Designing a minibinder against a Terrabacteria arylesterase

This site on the arylesterase, from the Terrabacteria group, poses two chemical problems: covering oily side chains and satisfying the backbone hydrogen bonds of a strand. Structures and changes in binding all come from a model's assessment of each interface, not from measurement.

Target: MLNGFGNIFFFQHITAPFSHWFLNLGLKAAGWATAAVANTWLREELFSDLKAIDVPTLILHGIHDRVVPFQLGEVQGQSIMNSRLIPFEYSGHGLFYDEKDKFNEELTKFVEE

Starting binder: DDEFEFPLPDALFSEDSEVFVLRFPSTIIIAFRKKGKPLLVLIPFPPNTIVEFDEKKRRIIIRLRQ

Predicted starting complex, target first:
Amino acid sequence: MLNGFGNIFFFQHITAPFSHWFLNLGLKAAGWATAAVANTWLREELFSDLKAIDVPTLILHGIHDRVVPFQLGEVQGQSIMNSRLIPFEYSGHGLFYDEKDKFNEELTKFVEE
Amino acid sequence: DDEFEFPLPDALFSEDSEVFVLRFPSTIIIAFRKKGKPLLVLIPFPPNTIVEFDEKKRRIIIRLRQ
């Protein structure tokens, strides 16, 4: 279970030093502390920034993201009126590596619309 | 040593536009223009990372906070 911590951040690829650092952080953080940090991130994004965004917005988020839960992307998509959420079904946090081709394609399509 | 980077597509960088990268607690926002209109892309990043934008190389650089 803990050996998969790097896979949470980079779904398909990890480096040993990065994985070990993240693993140590996860072992030291109590479950309640991790939940409190996640709640703070969601609350701050919701209350300070999202509803004020009135320009076309593309939201990219890996479904398997265990560092920043996919739920944040869902809330962003529900709060930003002119937005699209593109789920990355085979990606964790590092979607620009896990699904590099899709990442680049979606950005290019968005710009060219 | 905990640095890593990835490129942004050239399509974001037109002759008449600038690209800005903004850091929020759990999100990186890439702001740019197409035909004079602003557009945003939101990508999740945890607060324990340092994110830099190298405009000349058109790359995002990520470092773990130590």

Each design is made from the reference, the best so far, and its replacements carry forward only if it becomes the new reference. Replaced residues are the binder's; the residues they touch are the target's.

Leu42 packs on Thr57, Ile59 and Gln76, while Leu64 has no steady contact. Is L42N with L64V predicted to raise affinity?

Result: No, predicted affinity falls sharply. Asn42 keeps the backbone bonds to Leu58 and Leu60 and hydrogen-bonds to Gln76, but the pose shifts. Losing oily packing probably outweighs the polar gain.

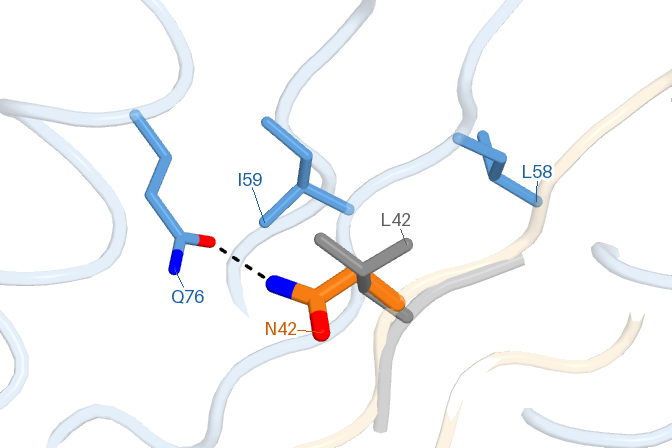
L42N near target Leu58, Ile59 and Gln76, with the old side chain gray, the new orange and target residues blue. Throughout, dashed lines are the polar contacts of just the one model drawn; the text counts only contacts that most of the models share.

Phe6 rests on Phe96 and Phe103, and Phe32 on Phe110 and Val111. After F6I and F32D, does the modelled binder attach better?

Result: No, it is predicted to attach less well. In a shifted pose, Ile6 keeps both partners while Asp32 has none. Carboxylate likely suits this oily patch poorly.

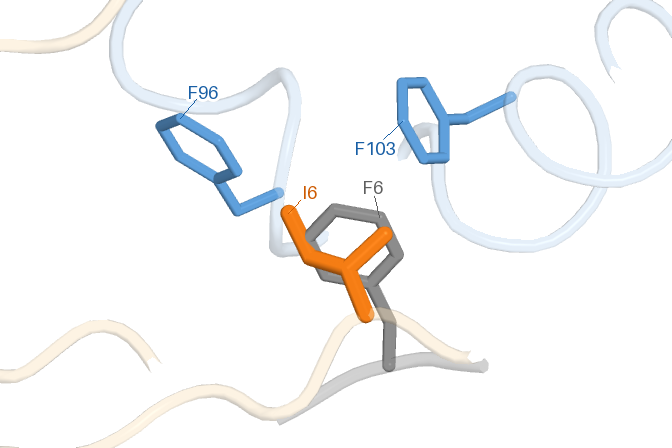
F6I beside target Phe96 and Phe103.

Val41 packs on Leu60, Leu107 and Phe110, and Ile62 on Phe96. Say we introduce V41R and I62F: gain, loss or no real change?

Result: A large predicted loss, with no reliable pose. Burying arginine among hydrocarbons is a plausible cause, though Phe62 may contribute.

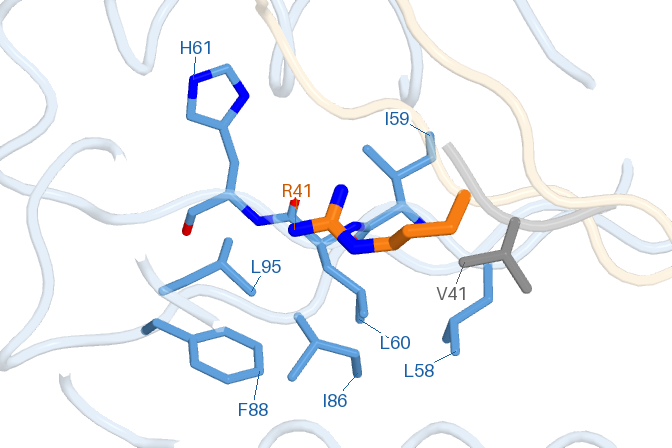
V41R overlaid on the earlier pose, near target Leu58, Leu60 and Leu95.

Thr27 hydrogen-bonds to Gln76, Arg33 has no steady partner, Leu40 contacts Ile53, Val55 and Thr57, and Ile43 contacts Phe103. Do T27P, R33K, L40I and I43V increase affinity?

Result: No, computed affinity drops. The pose moves, Pro27 cannot keep the hydrogen bond, Ile40 loses Ile53, and Val43 only grazes Phe103. Several lost contacts may add up.

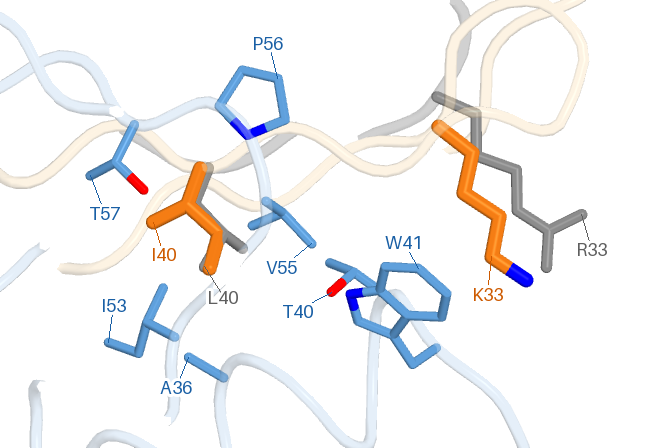
L40I and R33K, with target Trp41, Ile53, Val55 and Thr57.

Phe4 covers Phe96 and Tyr97, Pro9 meets Asn104 and Leu107, Thr27 bonds to Gln76, and Leu64 is free. Does the binder hold better with F4V, P9S, T27I and L64A?

Result: No, it is expected to hold far less well. The binder shifts and Ala64 reaches Tyr97, but Val4 loses Phe96, Ser9 loses its packing, and Ile27 trades its hydrogen bond for Trp41. No single cause is isolated.

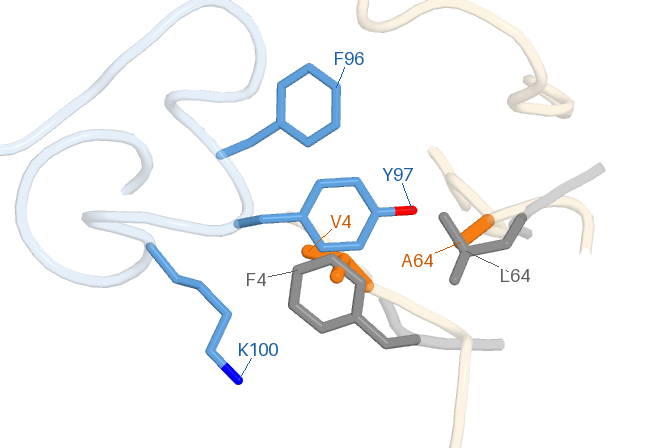
F4V and L64A near target Phe96, Tyr97 and Lys100.

Ser26 touches Val68 and Pro38 touches Val55, while Arg65 and Gln66 lack steady contacts. What do S26A, P38K, R65P and Q66N do to binding?

Result: A predicted gain, and this becomes the reference. The new side chains make little contact, but binder Lys37 now bonds to the backbone of Val111 and Glu113, and binder Phe24 meets Leu46. The benefit may be indirect.

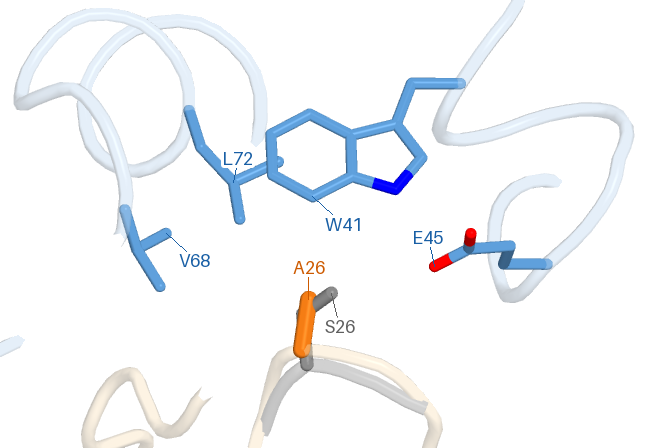
S26A among target Trp41, Glu45, Val68 and Leu72.

Neither Ser14 nor Lys34 steadily touches the target in this reference. Are S14A and K34R affinity-raising replacements?

Result: No, predicted affinity is essentially unchanged. Both positions remain out of contact, which probably explains it.

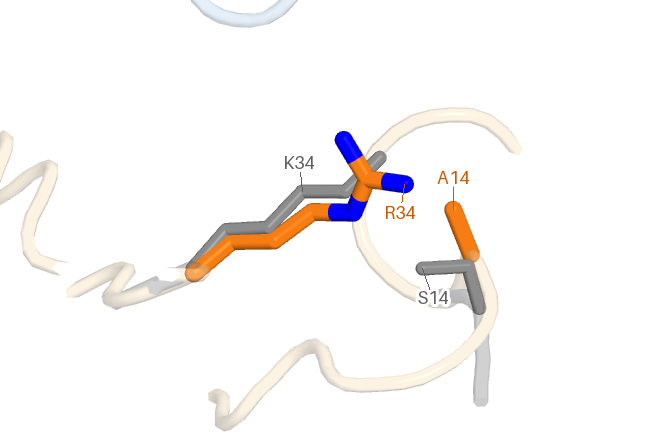
S14A and K34R, with no target residue close enough to draw.

Leu40 lies against Ile53, Val55 and Thr57, and Phe45 against Phe96. Does the binder attach better after L40A and F45I?

Result: Yes, it is predicted to attach better, and becomes the reference. Ala40 keeps Thr57 and the backbone bonds to Pro56 and Leu58, while Ile45 brushes Val68. Binder Val41 gains Leu58 and binder Pro44 gains Leu95, so smaller side chains may let the strand settle.

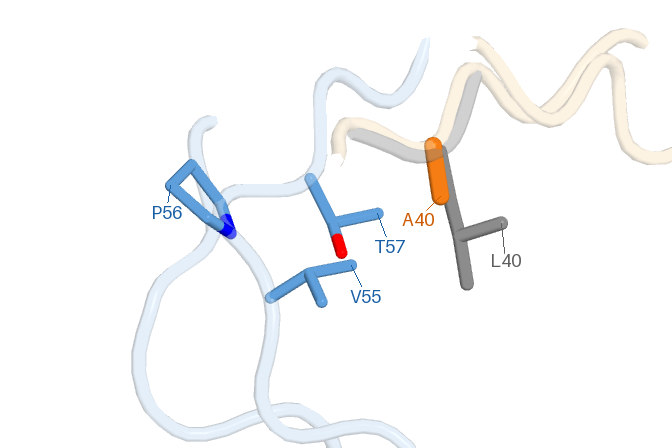
L40A beside target Val55, Pro56 and Thr57.

Ser17 has no steady partner, and Phe24 packs on Leu46 and Asp49. With S17V and F24I, does binding rise, fall or stay level?

Result: A predicted loss. Both new residues only skim the target, and binder Lys37 loses its bond to Val111. The accompanying shift in pose may matter more than the missing ring.

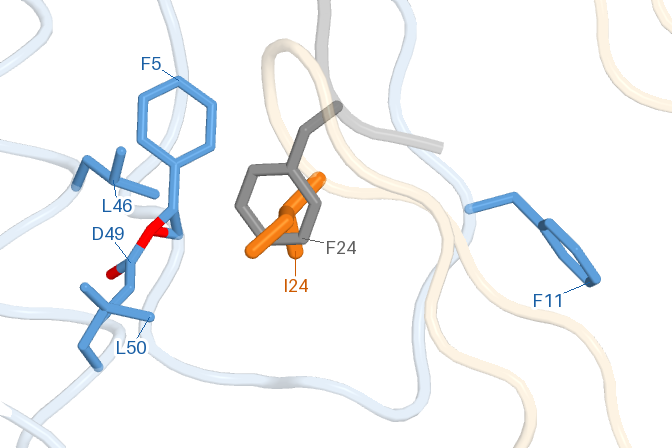
F24I near target Leu46, Asp49 and Leu50.

Pro9 touches Leu107, Pro25 touches Trp41, Phe32 touches Val111, and Leu42 touches Ile59 and Gln76. Do P9S, P25H, F32W and L42M improve affinity?

Result: No, modelled affinity drops steeply. Ser9 bonds to Asn104 and Thr108, and Trp32 keeps Val111, but His25 leaves Trp41 and Met42 exchanges Ile59 for Thr57 and Ile80. These contacts do not explain so large a fall.

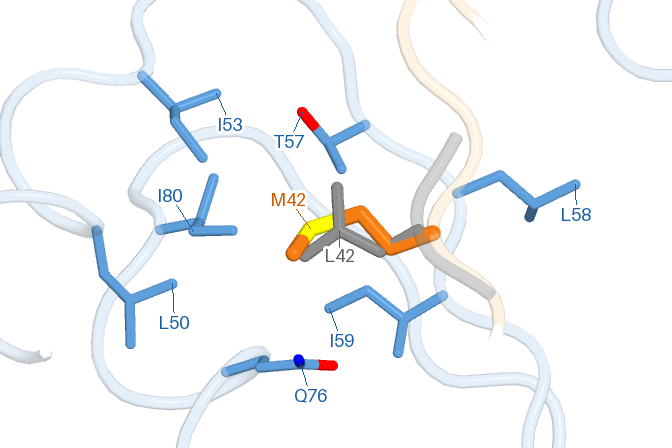
L42M among target Thr57, Ile59, Gln76 and Ile80.

Phe4 packs on Phe96 and Tyr97, while Pro7 grazes Phe103 and Asn104. Is attachment better after F4Y and P7D?

Result: Yes, predicted attachment improves, giving a new reference. Tyr4 keeps Phe96 and hydrogen-bonds to His93, while Asp7 remains peripheral. Adding a hydroxyl without sacrificing the ring is the likelier cause.

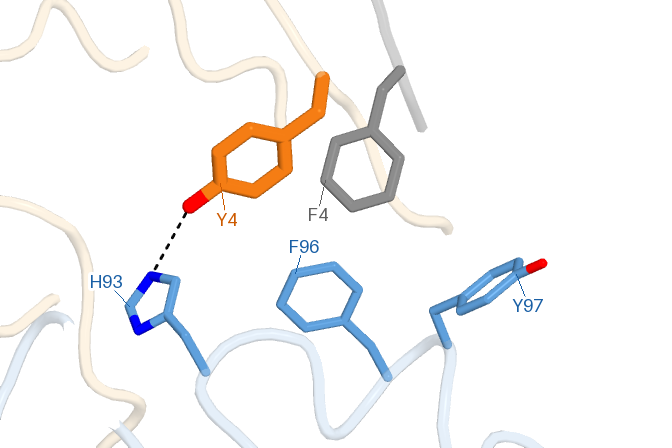
F4Y beside target His93, Phe96 and Tyr97.

Thr27 now bonds to Glu45 and Gln76, and Leu42 still packs on Ile59 and Gln76. Say we make T27E and L42F: gain, loss or neither?

Result: A large computed loss. Phe42 reaches more residues, including Leu50 and Ile80, but the pose shifts and Glu27 keeps only Gln76. The ring may crowd the site, and Glu27 may repel target Glu45.

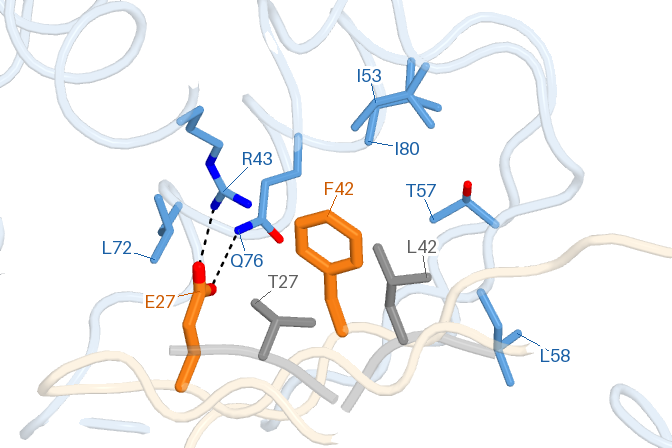
L42F and T27E, with target Thr57, Leu72, Gln76 and Ile80.

Phe24 now rests on Ser48, and Pro47 on Trp41. Does F24R with P47I raise affinity?

Result: No, expected affinity stays about the same. Ile47 keeps Trp41, and Arg24 forms a salt bridge with Glu45 plus hydrogen bonds to the target backbone. These may merely replace bonds to water.

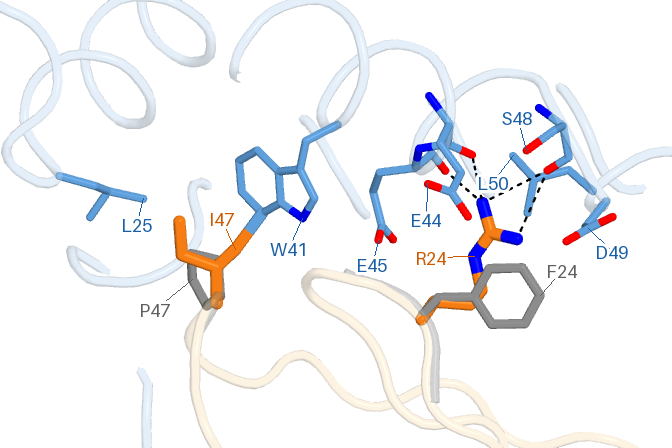
F24R and P47I near target Trp41, Glu44, Glu45 and Ser48.

Phe6 contacts Phe96 and Phe103, and Ala40 contacts Thr57. Does the binder hold better with F6I and A40Y?

Result: No, it is predicted to hold about as before. Ile6 keeps both partners, and Tyr40 adds Ile53 and Val55 with its backbone bonds intact. Both positions seem tolerant, which points toward Asp32 in the earlier F6I design's loss.

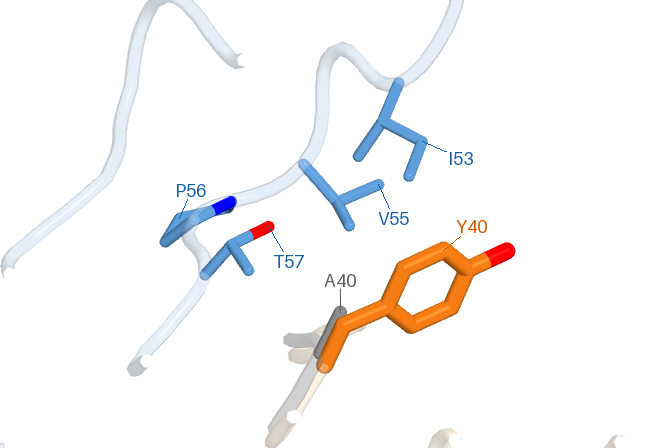
A40Y beside target Ile53, Val55, Pro56 and Thr57.

Ala26 packs on Trp41 and Val68 and bonds through its backbone to Glu45; Lys37 bonds to the backbone of Val111 and Glu113. How do A26R and K37A change binding?

Result: A predicted loss. The pose moves, Arg26 retains only Val68, and Ala37 loses contact. Either missing anchor could be responsible.

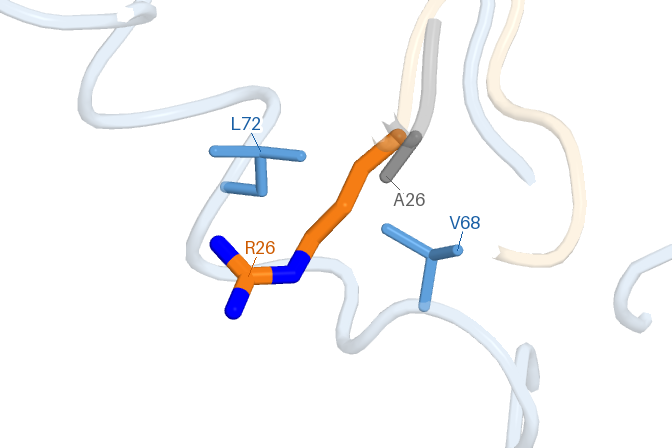
A26R near target Val68 and Leu72.

Leu12 touches Val111, and Pro25 touches Trp41, Glu44 and Glu45. Are L12F and P25G expected to increase affinity?

Result: No, predicted affinity hardly changes. In a shifted pose, Phe12 adds Leu107 while Gly25 loses the proline's packing. The effects may cancel.

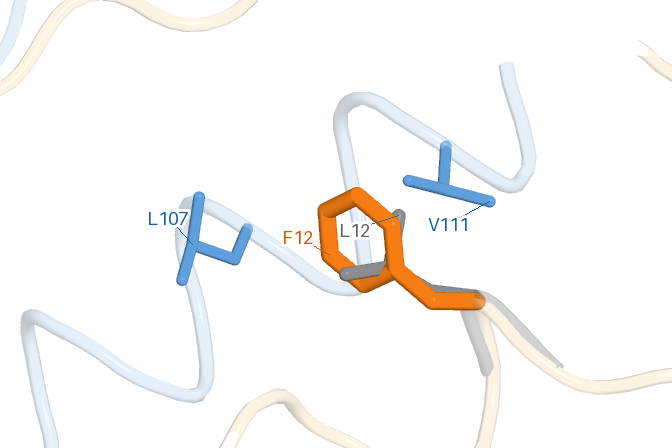
L12F beside target Leu107 and Val111.

Leu39 packs on Pro56, Phe110 and Val111, while Ile45 brushes Val68 and His93. After L39V and I45Y, does the binder attach better?

Result: No, modelled attachment is much weaker. Val39 loses Val111, Tyr45 packs on His93 and Phe96, and the pose shifts. Binder Tyr4 loses its His93 bond, suggesting that the tyrosines compete.

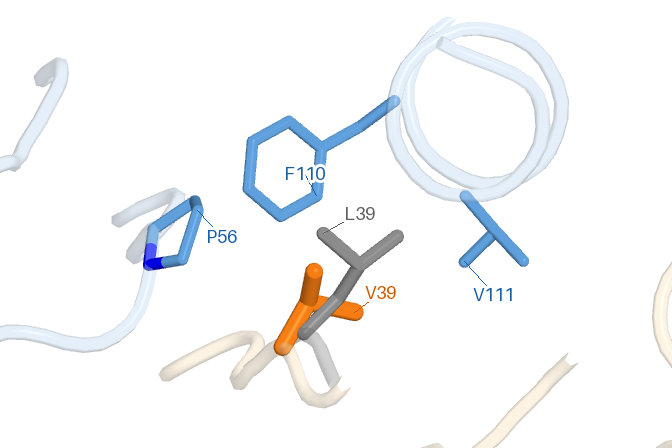
L39V beside target Pro56, Phe110 and Val111.

The best design overall is the reference established by F4Y and P7D, which also carries S26A, P38K, R65P, Q66N, L40A and F45I. It is predicted to bind far better than the start, with a confidently modelled interface.

Final binder: DDEYEFDLPDALFSEDSEVFVLRFPATIIIAFRKKGKKLAVLIPIPPNTIVEFDEKKRRIIIRLPN

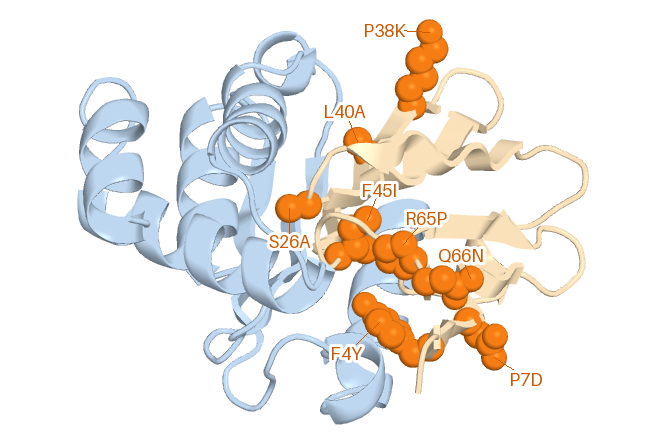
The final complex, with the target pale blue, the binder pale orange and side chains changed from the start as orange spheres.

What does this target want? The predictions favor a binder strand whose positions 40 and 42 pair with the backbone of target Pro56, Leu58 and Leu60. Along it, they favor aliphatic Leu39, Val41, Leu42 and Ile43, covering target Ile59, Leu60, Phe103, Leu107 and Phe110. Position 40 accepts alanine or tyrosine. Elsewhere on the binder, they favor Tyr4 for target His93 and Phe96, hydrophobic residues at 6 and 32, small Ala26, Thr27 for target Glu45 and Gln76, and Lys37 for the backbone at the target's end.

Because replacements came in groups, individual assignments remain inferences. The predictions argue against charge at binder positions 32 and 41, asparagine, methionine or phenylalanine at 42, replacing Thr27, and shortening Leu39 while putting tyrosine at 45. Extra contacts alone do not reliably improve predicted binding.